Interviewer: The target is a Crp/Fnr family transcriptional regulator from Rubinisphaera, possibly just one domain of it.

Target sequence: MYECETNVANCPIFRDMSEQEREAVFQLCEIREFRRGVSVLIEGNDHPHGVWTIRSGHCEVVHQSPEVGEKQVNFLHSGAIFGEISFFDPRPHSATVRVVEPAELLFFPTEALTELQESQPRAAQQFILNMGRIMAQKLRRIDARLLAEMVVTAGLPSSR

Starting nanobody, numbered sequentially along the chain: EVQLVESGGGLVQPGGSLRLSCAASGGDSSLDDAGWFRQAPGKEREFVAAIDTSEGSTAYADSVKGRFTISADNSKNTAYLQMNSLKPEDTAVYYCAKADDGQYDDWGQGTLVTVSS

Folding the sequences together gives this model.
């Protein structure tokens, strides 16, 4: 099995698609290259709306906190997606995504979904399912982290 | 869930070398997609190196290229970071992390590396 960086067909957004379906989605994507330090998404900005996938490179996800300023919450590399929350629920971006190693990304603009639905409705359906599965996995990981922090914060009797 | 434990940190003089280890246990303990990160006092955590053994690929931050080498031994569920020609700016807590679908979800507690004369 090839990984996302080596073969774009292996990126999770293309999971369970035929070659024709993957091509239909890919043709609507924009390929972008970013240098270290560039913010691809900026917290609070309303645009761009769409889904990004990382082919190569590394990014960090950061939030502004009133108490501590900018705080890193995650690191992403090849195969990861971001922007999916505002893709489904259009609001200003909830986090900044910044490049920490030079990156090549694919961008699927929100408005391209209508075109994909007209030209390849099965690809559009599978694309939405893939993002739903990825979001579910992310939510499970967040829940697990919150539970672990609650155990520590609750002061359960464990030596330190 | 998987647990990651770093070891091998310590005090070393500039120009010296250290080898860090990251042992995985529990859960899915394979380290076929792993990374090293570091955090210096008062600074944000930064990427150092990554390895994907299924693709046979590695990546390095510009600041460590040519000096640091990441490797993995999946028979031992262990990743390594060989650090050569160490500089005072390499002083940091070093973290091992395991990725799934491009997202680093599992992290170790860190090991301190101090480079000072």
């Amino acid at each position: 099995m090839y990984e996302c960086e080596t073969n774009v067909a292996n990126c999770p957004i293309f999971r369970d698609m035929s070659e024709q379906e993957r091509e239909a989605v890919f043709q609507l994507c924009e390929i972008r290259e970013f240098r270290r330090g560039v913010s691809v998404l900026i917290e609070g900005n309303d645009h761009p709306h769409g889904v990004w996938t990382i082919r190569s490179g590394h990014c960090e996800v950061v939030h502004q906190s009133p108490e501590v300023g900018e705080k890193q919450v995650n690191f992403l590399h090849s195969g990861a997606i971001f922007g999916e929350i505002s893709f489904f629920d259009p609001r200003p971006h909830s986090a900044t995504v910044r490049v920490v190693e030079p990156a090549e990304l694919l961008f699927f603009p929100t408005e391209a979904l209508t075109e994909l639905q007209e030209s390849q409705p099965r690809a559009a359906q599978q694309f939405i399912l893939n993002m739903g599965r990825i979001m579910a996995q992310k939510l499970r990981r967040i829940d697990a982290r919150l539970l672990a922090e609650m155990v520590v914060t609750a002061g359960l009797p464990s030596s330190r | 869930e998987v647990q990651l434990v770093e070891s091998g940190g310590g005090l070393v003089q500039p120009g010296g070398s250290l080898r860090l280890s990251c042992a995985a246990s529990g859960g899915d303990s394979s380290l076929d997609d792993a990374g090293w990160f570091r955090q210096a006092p008062g600074k944000e955590r930064e990427f150092v190196a990554a390895i994907d053994t299924s693709e046979g690929s590695t990546a390095y931050a510009d600041s460590v290229k040519g000096r640091f080498t990441i490797s993995a031994d999946n028979s031992k569920n262990t990743a390594y970071l060989q650090m050569n020609s160490l500089k005072p700016e390499d002083t940091a807590v070093y973290y091992c992390a395991k990725a799934d679908d491009g997202q680093y979800d599992d992290w170790g507690q860190g090991t301190l590396v101090t480079v000072s004369s």

Designer: Every structure and binding outcome here comes from a model, and none is measured.

Interviewer: For the first trial, tell me what mutating the binder's glycine 26 to serine does to predicted affinity.

Designer: Leaves it about unchanged. Neither residue makes steady contact with the target from this CDR1 position. The starting design remains the reference, the best so far and the basis for the next trial.

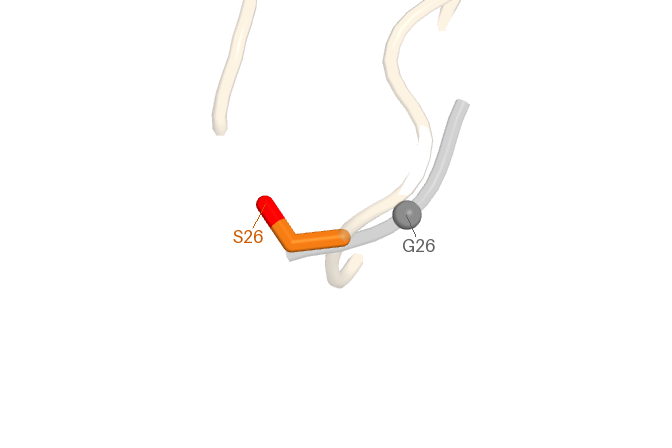
Glycine 26 to serine, with no target residue near enough to draw; close-ups show old side chains in gray, new ones in orange and target residues in blue. Each close-up shows one of several predicted models, with close polar atoms joined by dashes; a bond that most other predictions lack is treated as absent in the text.

Interviewer: Does aspartate 105 to glycine, in CDR3, leave predicted affinity intact?

Designer: Yes, essentially. Asp105 forms a salt bridge with the target's helical Arg141, whereas glycine only grazes Arg141 and Arg145. That charge pair seems dispensable. The reference stays.

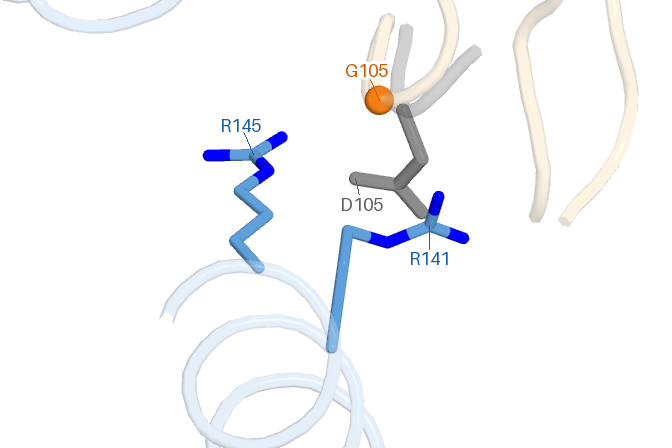
Aspartate 105 to glycine, beside target Arg141 and Arg145.

Interviewer: What do aspartate 33 to asparagine, alanine 50 to aspartate, tyrosine 104 to glutamate and aspartate 105 to leucine do to modelled affinity?

Designer: They lower it sharply, leaving no reliable bound structure. In the reference, Asp33 hydrogen-bonds to the target's His77, and Ala50 brushes its His58. Tyr104 lies against the target's His58, Phe75 and His77, hydrogen-bonding to His58 and pairing backbones with Phe75. Losing that ring could be costly, but the mutations come together, so none can be singled out.

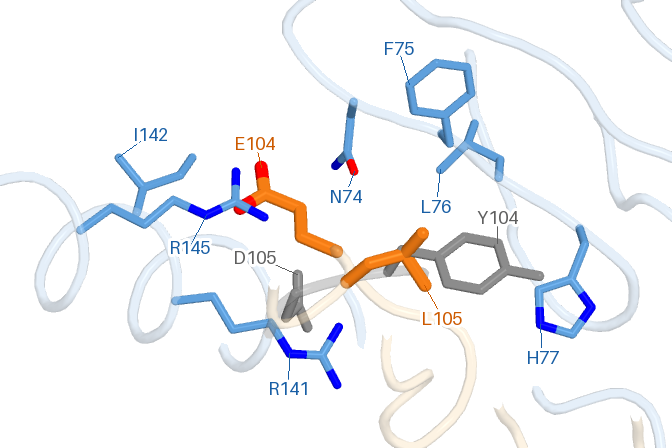
Tyrosine 104 to glutamate and aspartate 105 to leucine, overlaid on the earlier pose near target Phe75, His77 and Arg141.

Interviewer: With serine 57 to glutamine and glutamine 103 to glutamate, would you expect a stronger or weaker binder?

Designer: Stronger, by prediction. In CDR2, Gln57 reaches the target's Tyr2 and Thr6, where serine had no steady contact. In CDR3, Glu103 still rests against the target's Leu76 and Lys138, and its negative charge adds a salt bridge to that lysine. The binder's Asp101 gains a backbone hydrogen bond to target Ala80, while its Glu55 loses a bond to Thr6. Either mutation could be responsible, and both enter the new reference.

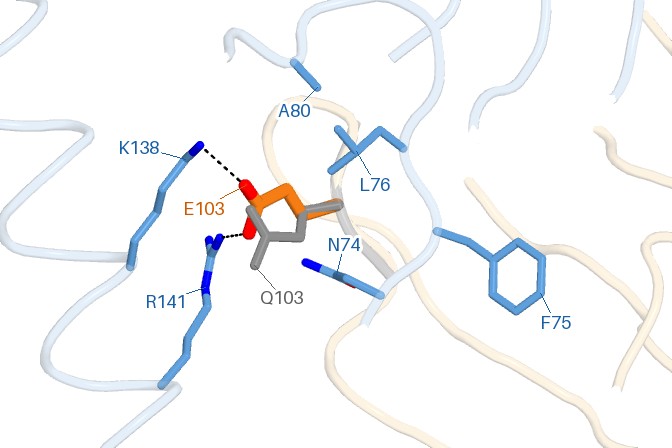
Glutamine 103 to glutamate, near target Leu76 and Lys138.

Interviewer: Would aspartate 33 to valine, isoleucine 51 to phenylalanine, glutamine 57 to leucine and tyrosine 104 to histidine hurt the predicted grip?

Designer: Yes, badly, and the model cannot place the binder with confidence. Ile51 has no steady target contact, but the other mutations replace side chains that meet the target's His77, its Tyr2 and Thr6, and its His58 and Phe75. Tyr104 is again among the losses, though not isolated. We keep the reference.

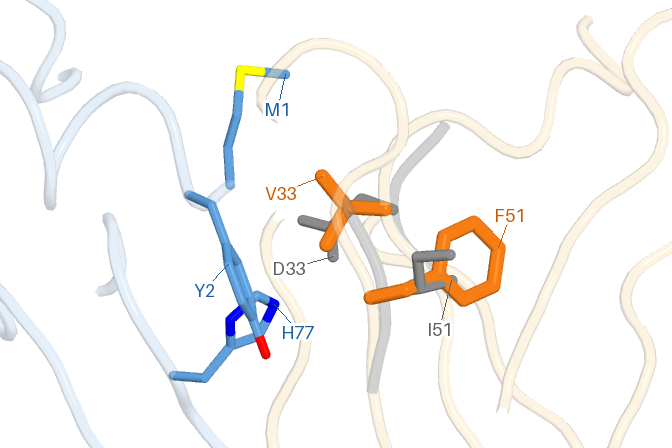
Aspartate 33 to valine and isoleucine 51 to phenylalanine, overlaid on the earlier pose near target Met1, Tyr2 and His77.

Interviewer: Tell me what tyrosine 104 to phenylalanine alone does to computed affinity.

Designer: Lowers it greatly, with no dependable pose. Phenylalanine keeps the ring and lacks only the hydroxyl, so I infer that tyrosine's hydrogen bond to the target's His58 is central to this binding mode. Tyr104 stays.

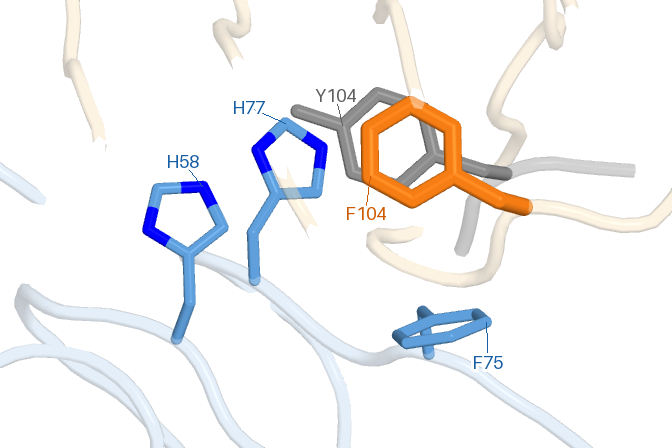
Tyrosine 104 to phenylalanine, beside target His58, Phe75 and His77.

Interviewer: Do aspartate 33 to glutamate, serine 54 to glycine, aspartate 101 to asparagine and glycine 102 to asparagine leave predicted affinity intact?

Designer: No, it drops steeply. Glu33 keeps the bond to the target's His77 but comes near its Glu3, a like charge. Gly54 gives up serine's hydrogen bond to Glu3. Asn101 loses aspartate's salt bridge to target Arg15 and its contacts with Pro12 and Ala80, and the binder's Asp100 loses its bridge to Arg141. Asn102 adds contacts along the target's His77 to Ala80, apparently too little to compensate. None is kept.

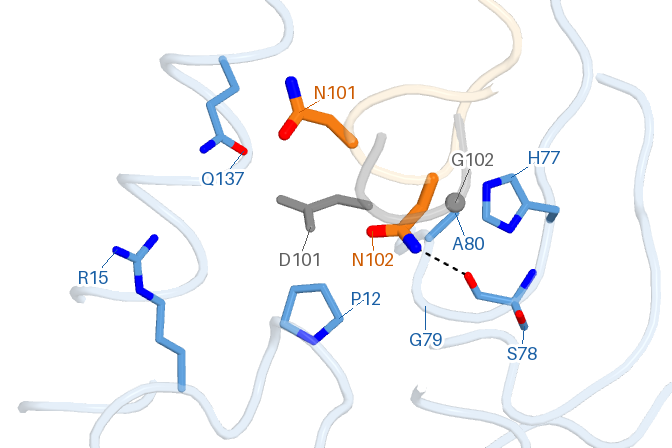
Glycine 102 and aspartate 101 to asparagine, near target Pro12, Arg15 and His77 through Ala80.

Interviewer: What does aspartate 105 to asparagine do to predicted affinity?

Designer: Raises it, making this the reference. Asn105 still lies against the target's Arg141, without the salt bridge. Like the glycine result, that suggests the charge is unnecessary here, although the contacts don't explain the gain.

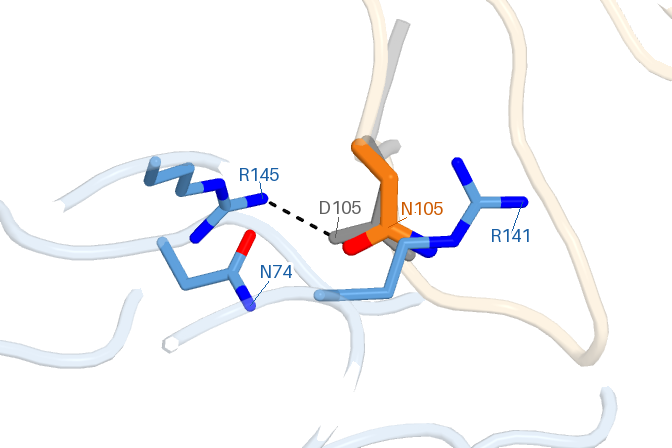
Aspartate 105 to asparagine, near target Arg141 and Arg145.

Interviewer: Take isoleucine 51 to valine, serine 54 to arginine, glutamate 55 to threonine and tyrosine 104 to isoleucine. Is the prediction stronger or weaker?

Designer: Much weaker, with no trustworthy pose. In the reference, Ile51 and Ser54 only graze the target's Tyr2 and Glu3, and Glu55 sits against Glu3 despite their like charges. Isoleucine at 104 offers neither ring nor hydroxyl, which makes it my main suspect. The reference stands.

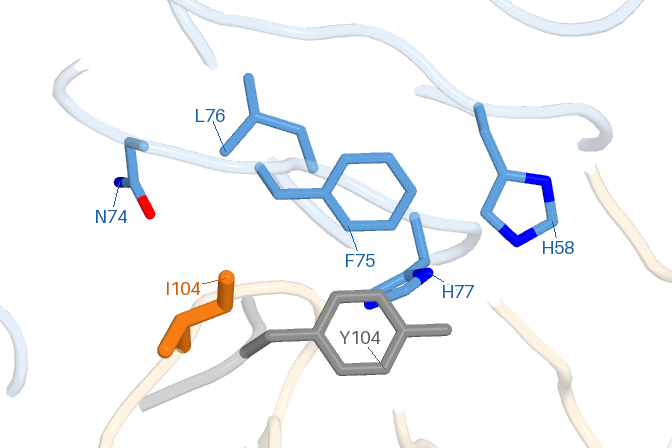
Tyrosine 104 to isoleucine, near target His58, Phe75 and His77.

Interviewer: Would alanine 99 to serine hurt the modelled grip?

Designer: No, it should hold steady. Alanine at this CDR3 position scarcely reaches the target's His77, while serine rests against it and forms a hydrogen bond. But the binder's Asp33 loses its own bond to His77 and settles against target Met1, so this looks like an even trade. The reference is unchanged.

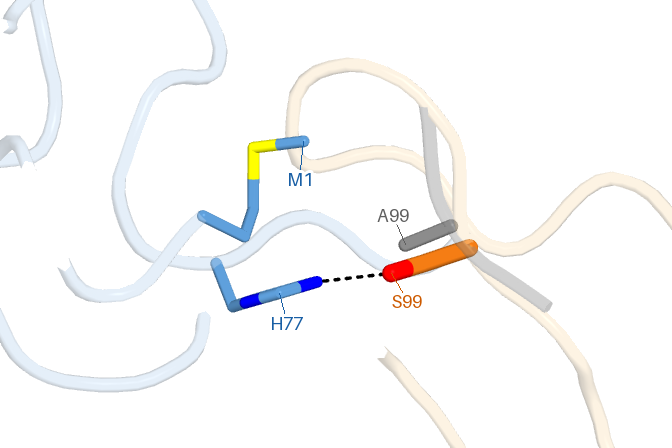
Alanine 99 to serine, near target Met1 and His77.

Interviewer: Tell me what tyrosine 104 to leucine does to predicted affinity.

Designer: Lowers it drastically, and the pose becomes uncertain. Leucine supplies hydrophobic bulk, but it has no flat ring to lay against the target's Phe75 and His77, and cannot hydrogen-bond to His58. It isn't kept.

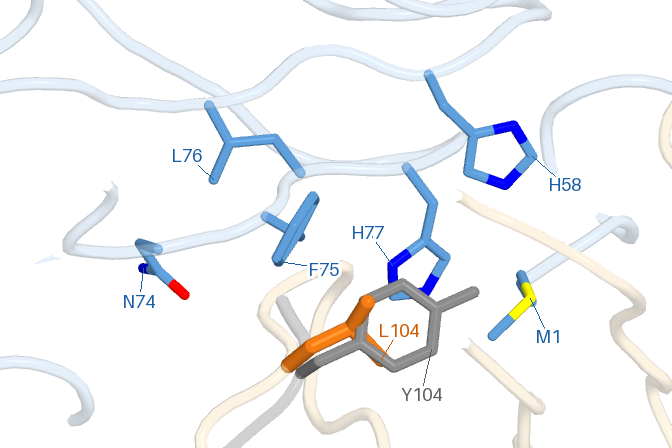
Tyrosine 104 to leucine, near target His58, Phe75 and His77.

Interviewer: Does tyrosine 104 to serine leave computed affinity intact?

Designer: No, it falls just as clearly, again without a convincing pose. Serine has a hydroxyl, but on a side chain probably too short to reach the target's His58. The site seems to need both ring and hydroxyl, so tyrosine remains.

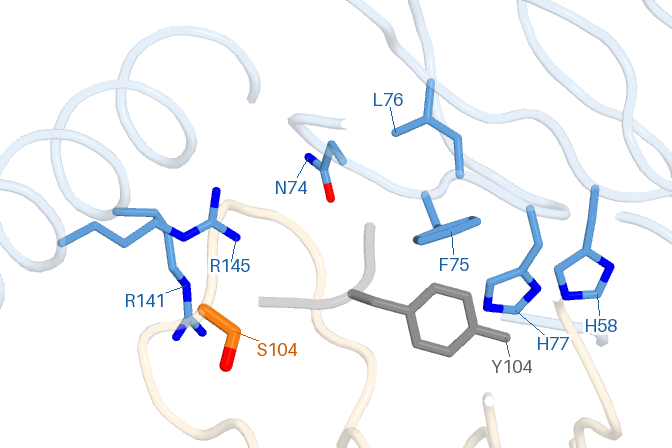
Tyrosine 104 to serine, overlaid on the earlier pose near target His58, Phe75 and His77.

Interviewer: What do isoleucine 51 to valine and glycine 102 to tyrosine do to predicted affinity?

Designer: They lower it. Val51, like isoleucine, only skims the target's Tyr2. Tyr102 keeps glycine's backbone bond to target His77 and adds contacts with Met1, Pro12, Gly79 and Ala80. However, the binder's Asp33 loses His77, and its Asp101 loses Pro12 and Arg15. The large ring may displace its neighbours, though it isn't tested alone. Neither mutation is kept.

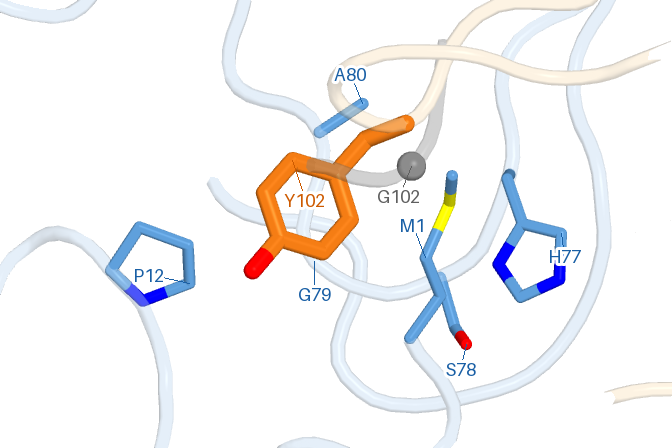
Glycine 102 to tyrosine, near target Met1, Pro12 and His77 through Ala80.

Interviewer: With glutamate 103 to serine and asparagine 105 to aspartate, is the binder predicted to be stronger or weaker?

Designer: Weaker. Ser103 retains a hydrogen bond to the target's Asn74, but gives up glutamate's packing against Asn74, Leu76 and Lys138 and the salt bridge to Lys138. The binder's Gln57 also slips off target Tyr2. Asp105 restores the bridge to Arg141, yet reverses an earlier gain, so both mutations may contribute. The reference holds.

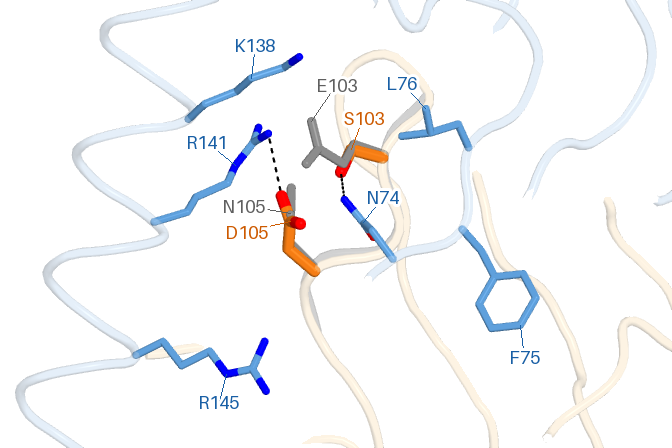
Glutamate 103 to serine and asparagine 105 to aspartate, near target Asn74, Leu76, Lys138 and Arg141.

Interviewer: Would aspartate 52 to leucine, serine 54 to arginine, aspartate 100 to glycine and tyrosine 104 to histidine hurt the predicted grip?

Designer: Yes, severely, with no credible pose. In the reference, Asp52 lies against the target's Tyr2 and near its Glu3, while Ser54 and Asp100 make only glancing contact with Glu3 and Arg141. Histidine is aromatic and polar but shorter than tyrosine, so it may miss the bond to target His58. The other mutations could matter too, and all are discarded.

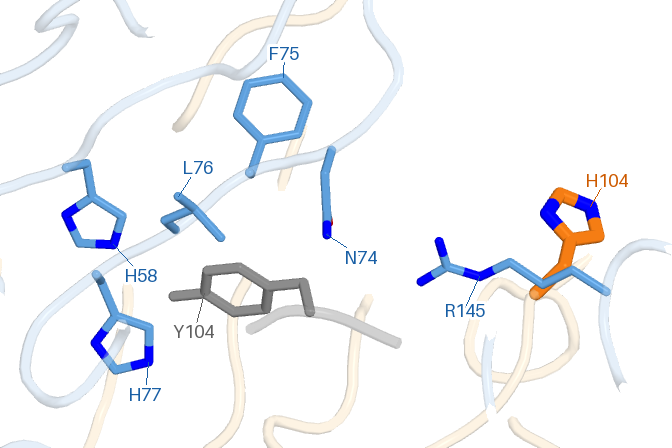
Tyrosine 104 to histidine, overlaid on the earlier pose near target His58, Phe75 and His77.

Interviewer: Tell me what serine 54 to threonine and glycine 102 to asparagine do to modelled affinity.

Designer: They lower it. Thr54 loses serine's faint contact with the target's Glu3. Asn102 keeps the backbone bond to target His77, bonds to the Ser78 backbone and touches Met1, Gly79 and Ala80. Around it, the binder's Asp33 loses His77, Asp101 swaps Pro12 and Arg15 for Arg141, and Asn105 gains a hydrogen bond to Arg141. Once more, a side chain at 102 accompanies rearranged neighbours and no benefit. The reference stays.

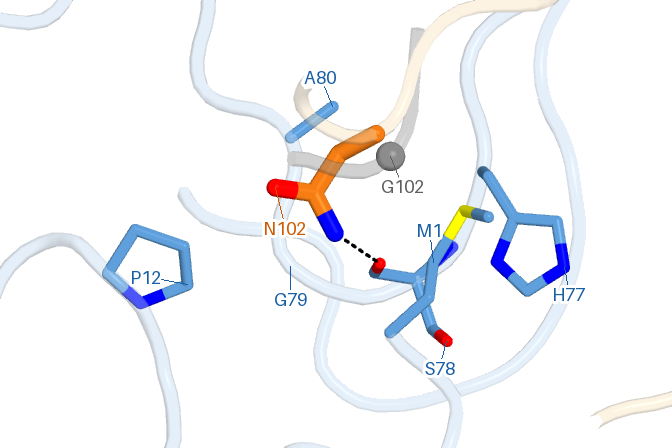
Glycine 102 to asparagine, near target Met1, Pro12 and His77 through Ala80.

Interviewer: Do aspartate 33 to valine, glutamate 55 to serine, alanine 99 to serine and glutamate 103 to tryptophan leave predicted affinity intact?

Designer: It actually rises greatly, and this becomes the reference. Trp103 gives up the salt bridge to the target's Lys138 but spreads across Val61, Asn74, Leu76, Ala80 and Lys138, and hydrogen-bonds to the Ile81 backbone. A large ring plausibly suits that partly hydrophobic patch. Val33 trades aspartate's bonds to target Met1 and His77 for packing against His77, while Ser99 supplies a hydrogen bond there. Ser55 makes no steady contact, removing a negative charge beside target Glu3.

The binder's Asp101 again moves from Pro12 and Arg15 to Arg141, so losing those contacts need not be harmful. Ser99 was neutral alone, and I can't divide the credit among these mutations.

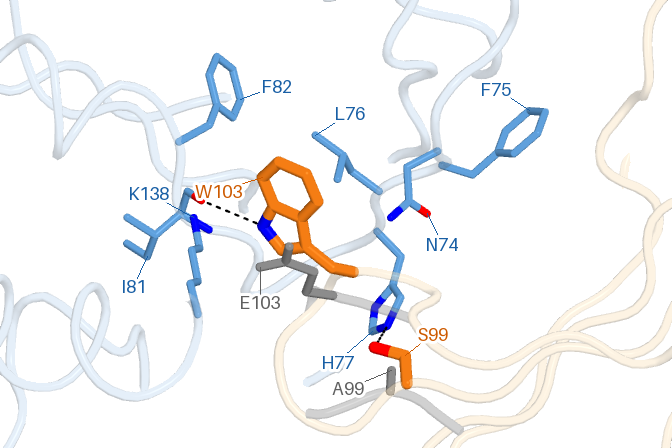
Glutamate 103 to tryptophan and alanine 99 to serine, near target Asn74, Leu76, His77, Ile81 and Lys138.

Interviewer: Which design is best overall?

Designer: That one, with a confidently modelled interface and far better predicted binding than the start. It carries Val33, Ser55, Gln57, Ser99, Trp103 and Asn105.

Final sequence: EVQLVESGGGLVQPGGSLRLSCAASGGDSSLDVAGWFRQAPGKEREFVAAIDTSSGQTAYADSVKGRFTISADNSKNTAYLQMNSLKPEDTAVYYCAKSDDGWYNDWGQGTLVTVSS

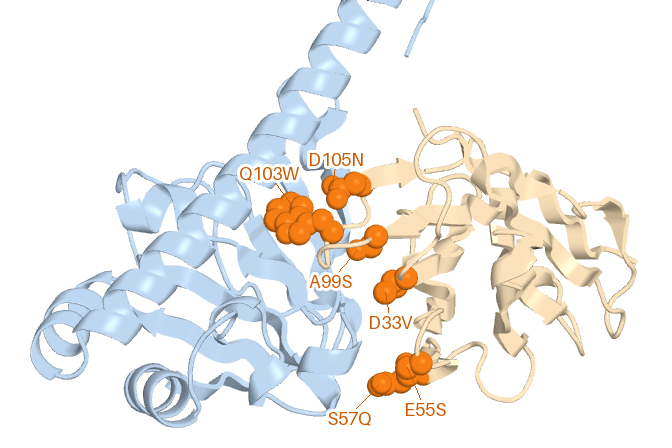
The final complex, with the target in pale blue, the binder in pale orange and side chains that differ from the start as orange spheres.

Interviewer: So what does this target want from a binder?

Designer: The predictions favor a CDR3 laid along the target's Phe75 to His77, anchored by Tyr104 with its ring and its hydrogen bond to His58. The binder's framework residues Phe37, Arg45 and Trp107 also cover Phe75, and Phe47 meets His58, though none of these is varied.

They favor neutral asparagine at binder position 105, with Asp100 and Asp101 supplying the charges for target Arg141. On evidence from combined mutations, they also favor a large aromatic at 103, valine at 33 and serine at 99 around target His77, and glutamine at 57 for target Tyr2, Glu5 and Thr6.

Above all, they argue against replacing Tyr104, even with phenylalanine. More tentatively, they argue against adding a side chain at 102, shrinking 103, or bringing more negative charge toward the target's Glu3.